# Nanobody substitutions at a helical site on a SpoIIAA-like protein

A tryptophan, set in a helix among lysines and small or branched hydrophobic residues, marks the site studied here on a SpoIIAA-like protein from Flavobacteriaceae. The binder is a nanobody (VHH). Every structure and effect described is computed rather than measured.

Target sequence: MCVINKWESEGFIYEASGIVTTDEIIEATEAFYNVPEGFVPRYQIVNALKVEDIYYNPVELVNIAADDLAFSRKYPEMKIALIAKEGPVMDNMMKYLKISWAINNAWEFRVFSSLDAARDWLGLIPA

Starting binder: QVQLQESGGGLVQAGGSLRLSCAASGNTISDLDIGWYRQAPGKEREFVAAIFVDGFTFYADSVKGRFTISRDNAKNTVYLQMNSLKPEDTAVYYCASLDYFYWGQGTQVTVSS

Predicted structure:
């Protein structure tokens, strides 16, 4: 495992690799909720292209989605890009997307297989 | 083409029970992640419960402990068992495919005091 997170000028990015656990996902989510003073985030990128496996508790994904719903009242116009390779990690991303959409559909969620496609959707690729 | 049909709505007294059905045509219900939603007049549609193909279920806090979602593959149907009904549960109830983001037409549930 490793989950590295940082603020960009208009949004937030999680960079994950190896084997990821529920606790690491929770820690990254809490980092996103600590929005720097003066920032209004437009997006969150979850880049899991280097992730080999995820050990997670589905109940905790429901809890994260509920926390996201509460957070969305402050930032209702958020785009969430989830990025994974095809296979088991992509299947987990799709499950998270479905849980999140079911509970919190104020935000736009989309899954991609490349960072470039995600940044294009977010309008971040230079013309 | 997937179509979802809700049934089982009606008028019930507070404290009573009701079971809603969501039947699929054009697809096998066992292959679908299914959610139930409800919309009261003048309010936004809200999440009620969901069941995934792997059996994972989750519920809105407002119905937890009172409502149970289940799947019967032999009948190609997902059920929402609603117990201890309250007037606040009055709404049109919709089932949806979480795979295709497709809604049924809804069934009215009215809970009288």
């Amino acid at each position: 495992m490793c989950v590295i997170n940082k603020w960009e000028s208009e949004g937030f990015i999680y960079e994950a690799s190896g084997i990821v656990t529920t606790d690491e996902i929770i820690e990254a989510t809490e980092a996103f909720y600590n929005v720097p003073e003066g920032f209004v985030p437009r997006y969150q990128i979850v880049n899991a292209l280097k992730v080999e496996d995820i050990y997670y508790n589905p109940v905790e994904l429901v809890n994260i989605a509920a926390d996201d719903l509460a957070f969305s009242r402050k930032y209702p116009e958020m785009k969430i890009a989830l990025i994974a390779k095809e296979g088991p990690v992509m299947d987990n991303m799709m499950k998270y997307l479905k849980i999140s959409w079911a509970i919190n559909n104020a935000w736009e969620f989309r899954v991609f297989s490349s960072l470039d496609a995600a940044r294009d959707w977010l309008g971040l690729i230079p013309a | 083409q997937v179509q979802l049909q809700e049934s089982g709505g009606g008028l019930v007294q507070a404290g009573g029970s009701l079971r809603l059905s969501c039947a699929a045509s054009g697809n096998t219900i066992s292959d679908l992640d299914i959610g139930w939603y409800r919309q009261a007049p003048g309010k936004e549609r809200e999440f009620v419960a969901a069941i995934f193909v792997d059996g994972f279920t989750f519920y809105a806090d407002s119905v937890k402990g009172r409502f149970t979602i289940s799947r019967d593959n032999a009948k190609n149907t997902v059920y929402l068992q609603m117990n201890s009904l309250k007037p606040e549960d009055t709404a049109v109830y919709y089932c949806a495919s979480l795979d295709y983001f497709y809604w049924g037409q809804g069934t009215q549930v009215t809970v009288s005091s």

Numbering is sequential along each chain and follows no antibody scheme. All substitutions are in the binder. Each variant is built on and compared with the baseline, the best design up to that point.

In the starting model, binder Asp33 (CDR1) and Asp99 (CDR3) form salt bridges with target Lys98, and binder Asp54 (CDR2) forms one with target Lys95. The CDR2 residues Phe52, Phe56 and Phe58 lie against the target's helices, while the CDR3 residues Leu98 and Phe101 meet target Trp101. In the framework, Tyr37 hydrogen-bonds to the backbone of target Ala102, and Phe47 rests on target Ala102 and Ile103.

## 1. p.Phe101Arg

Binder Phe101, in CDR3, lies against target Trp101. With arginine here, predicted affinity decreases relative to the baseline, which is retained.

The arginine finds no stable partner. Binder Tyr37 loses its hydrogen bond, Phe58 leaves target Ile103, and Leu98 shifts from target Trp101 to Lys98. Binder Tyr100 gains a hydrogen bond to the backbone of target Trp101, apparently too little to compensate. A positive charge may be poorly suited to this lysine-bearing helix.

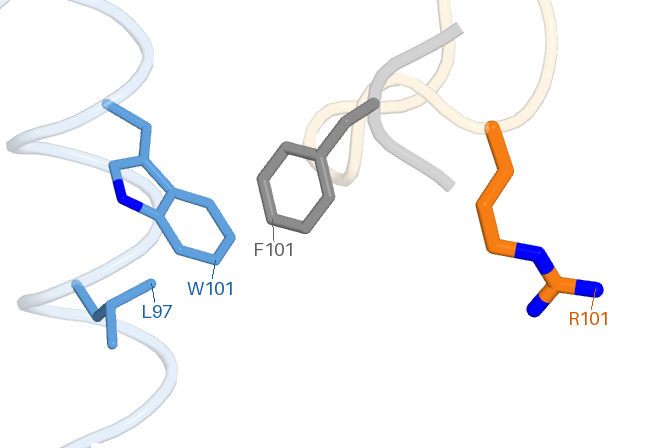
Binder p.Phe101Arg beside target Leu97 and Trp101, with the old side chain in gray, the new one in orange and target residues in blue. Here and below, any dashes link polar atoms that lie close in one sampled model; the description keeps to bonds found in a majority of the models.

## 2. p.Phe101Gly

Glycine removes the ring that meets target Trp101. This form of the binder is predicted to grip the target about as tightly, and the baseline stands.

Gly101 makes no lasting contact, and binder Phe58 again leaves target Ile103. The ring therefore seems dispensable, which suggests that the arginine's cost comes from what it adds.

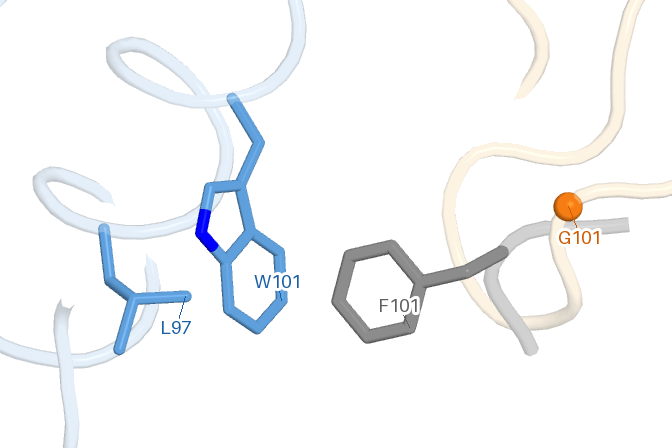
Binder p.Phe101Gly with target Leu97 and Trp101.

## 3. p.Val53Thr + p.Asp99Val + p.Phe101Gly

Binder Val53 in CDR2 has no stable contact, Asp99 pairs with target Lys98, and Phe101 meets target Trp101. With these substitutions, the binder may well bind more avidly, according to the prediction. All three enter the baseline.

Thr53 and Gly101 hold no steady contact, and Val99 only grazes target Lys98. Binder Phe56 gains contact with target Lys95, while Leu98 leaves target Trp101. The salt bridge from position 99 is evidently not essential, perhaps because binder Asp33 already pairs with that lysine. The gain cannot be assigned to one substitution.

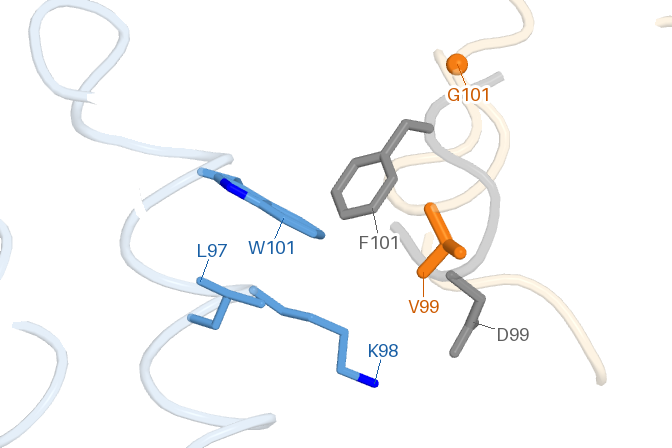
Binder p.Asp99Val and p.Phe101Gly with target Leu97, Lys98 and Trp101.

## 4. p.Phe56Leu

Binder Phe56 in CDR2 covers target Pro58, Val62 and Lys95. Introducing leucine sharply decreases predicted affinity, and the substitution is dropped.

The variant cannot be placed reliably on the target. Leucine is also hydrophobic, so the likely deficit is the reach and flat face of the ring, which spans residues far apart in the target's sequence.

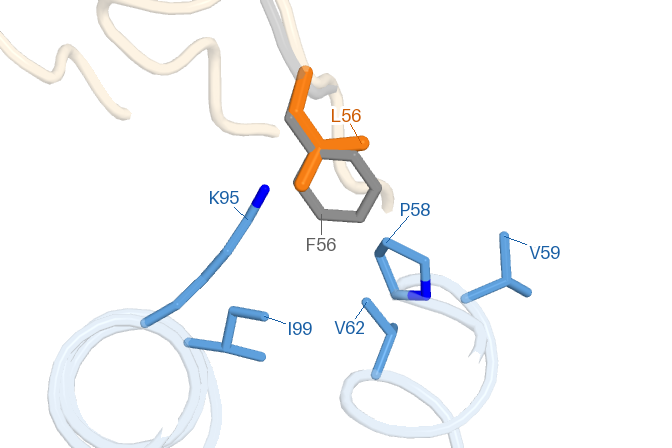
Binder p.Phe56Leu, overlaid on the baseline pose, with target Pro58, Val59, Val62, Lys95 and Ile99.

## 5. p.Phe52Leu + p.Thr53Val + p.Val99Asp

Binder Phe52 in CDR2 contacts target Lys95, Lys98 and Ile99. Thr53 has no stable partner and Val99 grazes target Lys98, and both revert here to their starting residues. Predicted affinity roughly matches that of the baseline, which is kept.

Leu52 brushes the target's two lysines, and binder Asp33 now lies against target Lys98. Val53 makes no lasting contact, and Asp99 does not recover its salt bridge. The substitutions could each be neutral or could offset one another.

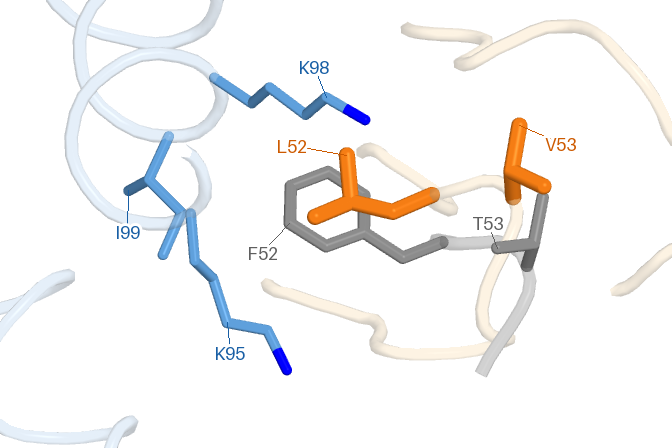
Binder p.Phe52Leu and p.Thr53Val with target Lys95, Lys98 and Ile99.

## 6. p.Phe52Ile + p.Phe56Leu + p.Leu98Met

Binder Phe52 and Phe56 together cover target Pro58, Val62, Lys95, Lys98 and Ile99, while binder Leu98 rests on target Ala102. This form is predicted to grip the target far less tightly and is discarded.

No dependable arrangement of the complex emerges. Since p.Phe56Leu causes a large drop alone, it may explain the result, leaving the other two substitutions unresolved.

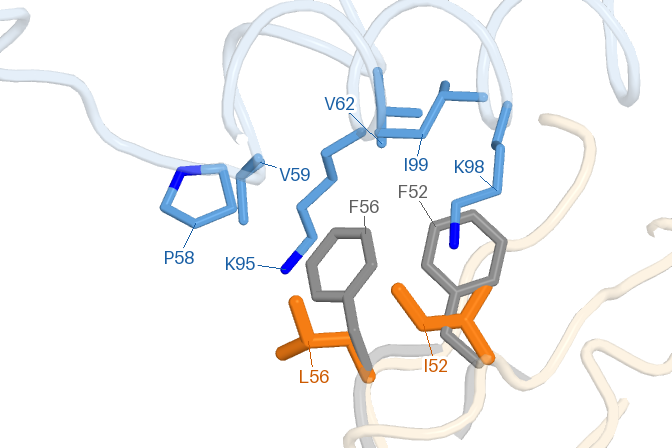
Binder p.Phe56Leu and p.Phe52Ile, overlaid on the baseline pose, with target Pro58, Val62, Lys95, Lys98 and Ile99.

## 7. p.Asp33Glu + p.Phe56Val + p.Phe58Ile

Binder Asp33 pairs with target Lys98, and Phe56 covers target Pro58, Val62 and Lys95. Binder Phe58, also in CDR2, spans target Val62, Ile99, Ala102 and Ile103. With these substitutions, the binder is expected to bind much less avidly, so none is kept.

The binder's position becomes uncertain. Replacing two rings with smaller, branched side chains probably leaves the hydrophobic patch poorly covered, although the longer acid at position 33 could also contribute.

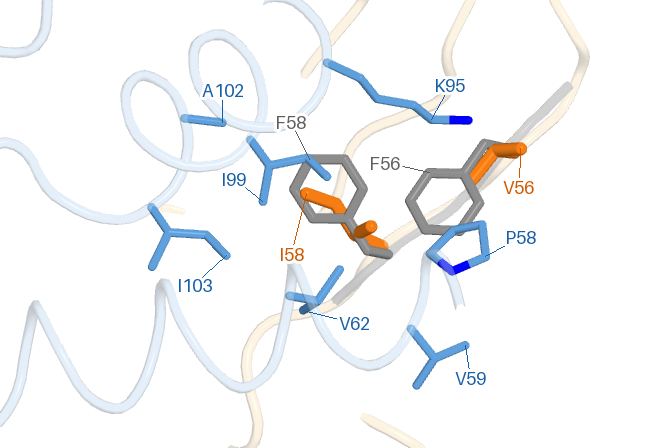
Binder p.Phe58Ile and p.Phe56Val, overlaid on the baseline pose, with target Pro58, Val62, Lys95, Ile99, Ala102 and Ile103.

## 8. p.Phe52Glu

Binder Phe52 lies across target Lys95, Lys98 and Ile99. Introducing glutamate greatly decreases computed affinity, and the baseline is unchanged.

No reliable binding mode is found. An acid might seem a good partner for two lysines, but both already pair with binder aspartates. Position 52 probably faces their hydrocarbon stems and the target's isoleucine, where burying a charge is costly.

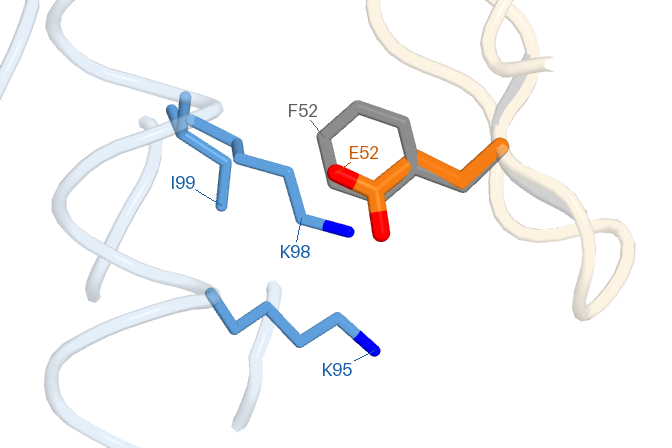
Binder p.Phe52Glu, overlaid on the baseline pose, with target Lys95, Lys98 and Ile99.

## 9. p.Asp33Gly + p.Leu98Gln + p.Val99Thr

Binder Asp33 forms a salt bridge with target Lys98, Val99 grazes that lysine, and Leu98 rests on target Ala102. Predicted affinity falls far below the baseline, and the variant is set aside.

The complex has no well-defined placement. The substitutions remove a charge pair and make two hydrophobic CDR3 residues polar. Either change could be responsible, and this variant does not separate them.

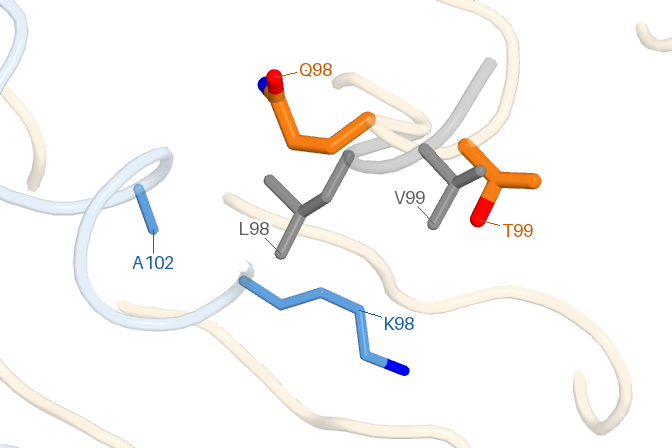
Binder p.Leu98Gln and p.Val99Thr, overlaid on the baseline pose, with target Lys98 and Ala102.

## 10. p.Thr28Pro

Binder Thr28 in CDR1 has no stable contact with the target. The proline form is predicted to grip about as tightly and is not carried forward.

Pro28 likewise stays clear of the target. Its backbone restriction seems to be tolerated at this distance from the interface.

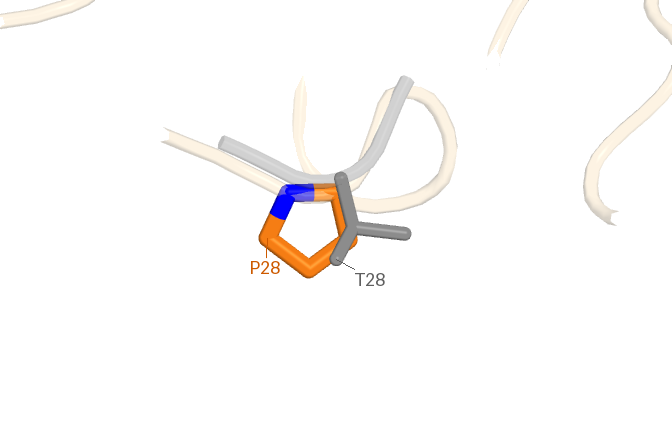
Binder p.Thr28Pro, with no target residue near enough to be drawn.

## 11. p.Phe56Ile

The ring of binder Phe56 lies on target Pro58, Val62 and Lys95. With isoleucine, the binder is expected to bind far less avidly, and phenylalanine stays.

The variant does not settle into a reliable pose. Leucine and isoleucine each cause a large drop here, suggesting that hydrophobicity is insufficient without the ring's size or shape.

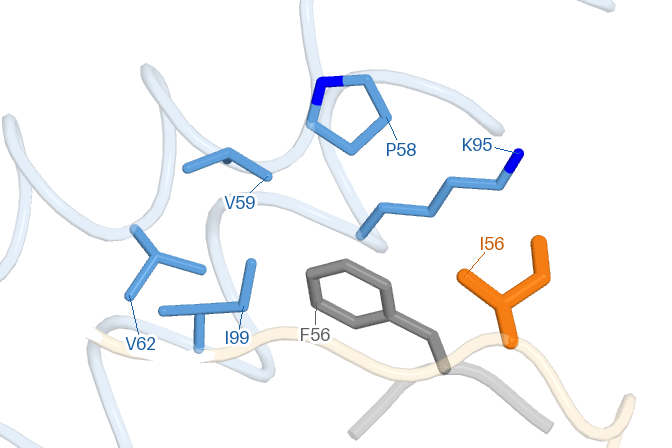
Binder p.Phe56Ile with target Pro58, Val59, Val62, Lys95 and Ile99.

## 12. p.Phe52Leu

This substitution, at the binder residue contacting target Lys95, Lys98 and Ile99, is now made alone. Introducing it increases predicted affinity, and it joins the baseline.

Leu52 keeps only the contact with target Lys95, while binder Asp33 adds close packing to its salt bridge with target Lys98. A smaller hydrophobic residue may let that pair sit closer. Variant 5 carries the same leucine without a gain, which implies that Thr53, Val99 or both are useful.

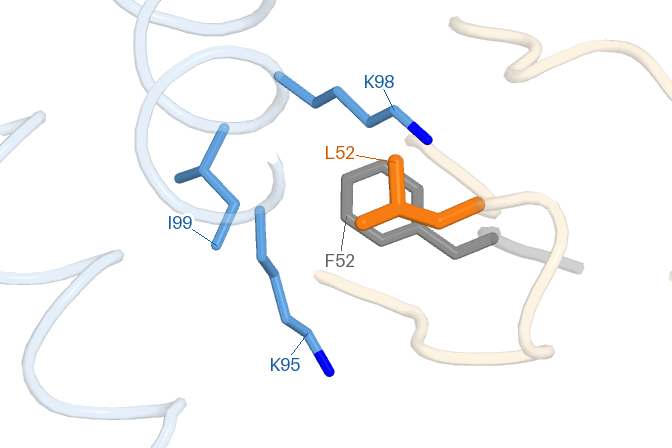
Binder p.Phe52Leu with target Lys95, Lys98 and Ile99.

## 13. p.Tyr100Thr

Binder Tyr100 in CDR3 has no stable target contact. With threonine, predicted affinity increases relative to the baseline, and the substitution is adopted.

Thr100 also stays off the target, but its neighbors engage further: binder Leu98 regains target Trp101, and Val99 reaches target Leu97. The effect is probably indirect, with the smaller residue letting the loop settle against the helix.

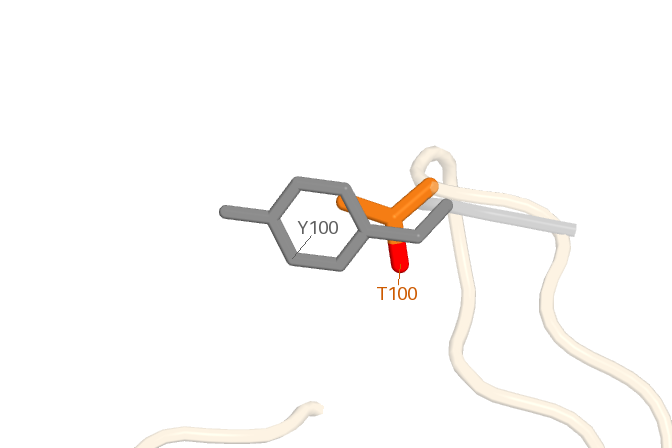
Binder p.Tyr100Thr, with no target residue within drawing distance.

## 14. p.Leu52Val + p.Phe58Ile + p.Leu98Ile

Binder Leu52 contacts target Lys95, Phe58 spans target Val62, Ile99, Ala102 and Ile103, and Leu98 meets target Trp101 and Ala102. This form is predicted to grip much less tightly and is not retained.

Its placement is unreliable. All three new residues are hydrophobic but branch close to the backbone, so shape or reach may be lacking. Variant 7 also carries p.Phe58Ile, but neither variant isolates it.

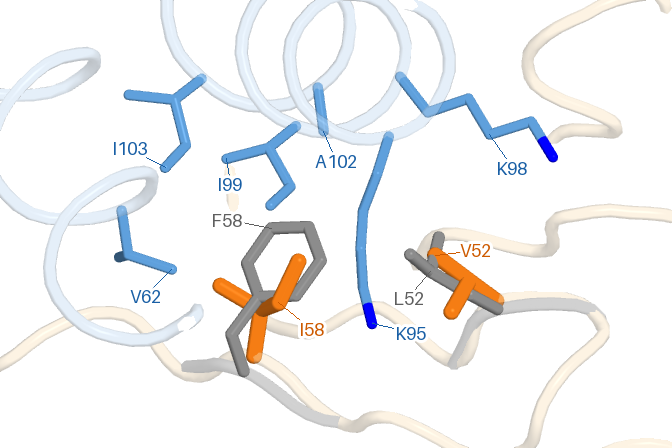
Binder p.Phe58Ile and p.Leu52Val, overlaid on the baseline pose, with target Val62, Lys95, Lys98, Ile99, Ala102 and Ile103.

## 15. p.Gly101Ile

Binder Gly101 makes only glancing contact with target Trp101. With isoleucine, the binder may well bind less avidly, by prediction, and glycine is kept.

Ile101 gains no steady contact. Binder Leu98 leaves target Trp101, and Val99 leaves target Leu97 and Lys98. Since phenylalanine and glycine perform alike in variant 2, bulk alone is an unlikely explanation. The branched side chain may instead disturb the loop's conformation.

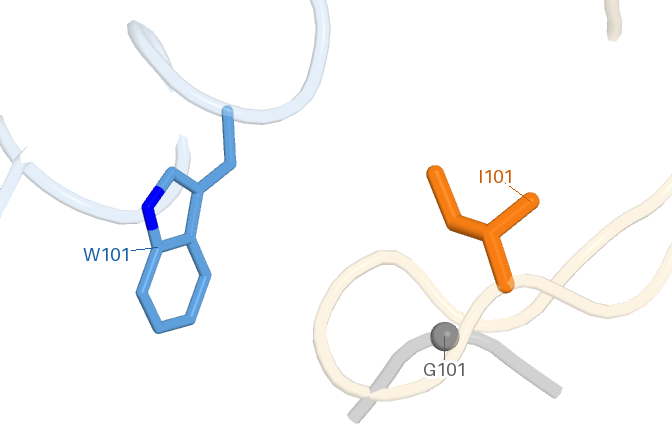
Binder p.Gly101Ile with target Trp101.

## 16. p.Leu52Asp + p.Phe58Pro + p.Gly101Leu

Binder Leu52 contacts target Lys95, Phe58 covers target Val62, Ile99, Ala102 and Ile103, and Gly101 skims target Trp101. Introducing these substitutions strongly decreases predicted affinity, and the baseline stands.

No credible pose results. The acid at position 52 recalls variant 8, while proline removes a broadly contacting ring and may distort the backbone. Their separate effects, and that of Leu101, are unknown.

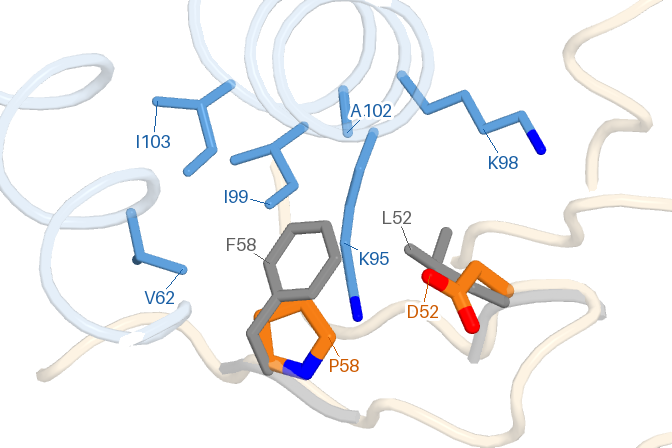
Binder p.Phe58Pro and p.Leu52Asp, overlaid on the baseline pose, with target Val62, Lys95, Lys98, Ile99, Ala102 and Ile103.

## 17. p.Val99Leu

Binder Val99 now lies against target Leu97, Lys98 and Trp101. With leucine, predicted affinity about matches the baseline, so valine remains.

Leu99 touches the same residues. This patch appears to accept either aliphatic side chain, with no evident benefit from the extra carbon.

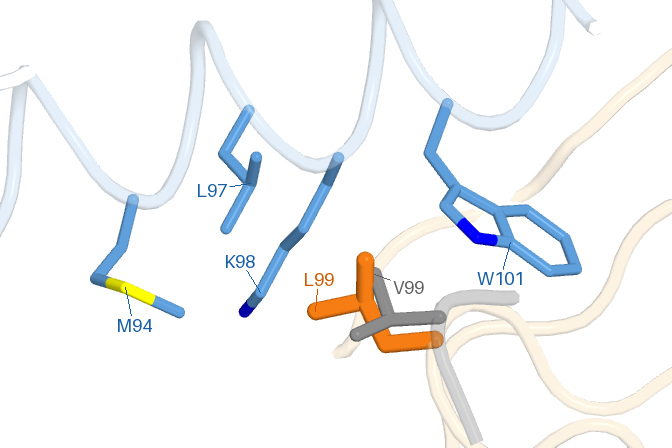
Binder p.Val99Leu with target Met94, Leu97, Lys98 and Trp101.

## The final design

The best design is variant 13, which carries p.Phe52Leu + p.Val53Thr + p.Asp99Val + p.Tyr100Thr + p.Phe101Gly relative to the start. Its predicted binding is far better than that of the starting binder, although the modelled interface is only moderately confident.

Final binder: QVQLQESGGGLVQAGGSLRLSCAASGNTISDLDIGWYRQAPGKEREFVAAILTDGFTFYADSVKGRFTISRDNAKNTVYLQMNSLKPEDTAVYYCASLVTGYWGQGTQVTVSS

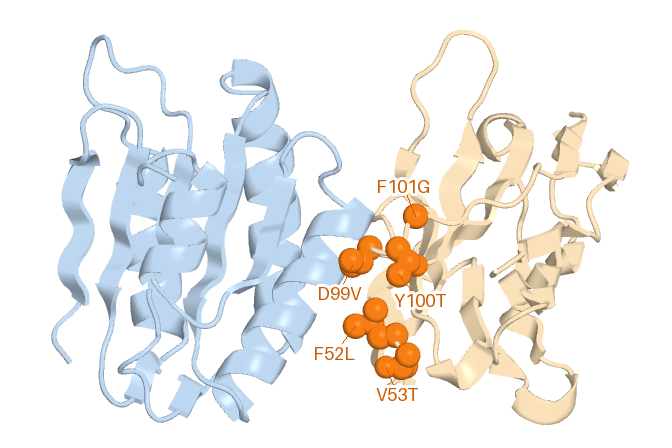
The whole final complex, with the target in pale blue, the binder in pale orange and the side chains that differ from the start as orange spheres.

## What the predictions favor at this site

The predictions favor broad aromatic cover of the target's hydrophobic patch. Binder Phe56, over target Pro58, Val62 and Lys95, has the clearest support, since neither leucine nor isoleucine can replace it. Binder Phe58, over target Val62, Ile99, Ala102 and Ile103, also appears important, though it is only changed in combinations. Framework Tyr37 and Phe47 extend the contact around target Ala102 and Ile103 but are never varied.

Target Lys95 and Lys98 pair with binder Asp54 and Asp33 in the final model, although neither acid is tested alone. Between these pairs, position 52 favors a hydrophobic residue, with leucine ahead of phenylalanine.

Around target Leu97 and Trp101, the predictions favor aliphatic CDR3 contacts: leucine at binder position 98, and valine or leucine at 99. Threonine at 100 appears to support them without touching the target, and glycine suffices at 101.

The substitutions to avoid are aliphatic replacements for the ring at binder position 56, an acid at 52, and arginine or isoleucine at 101.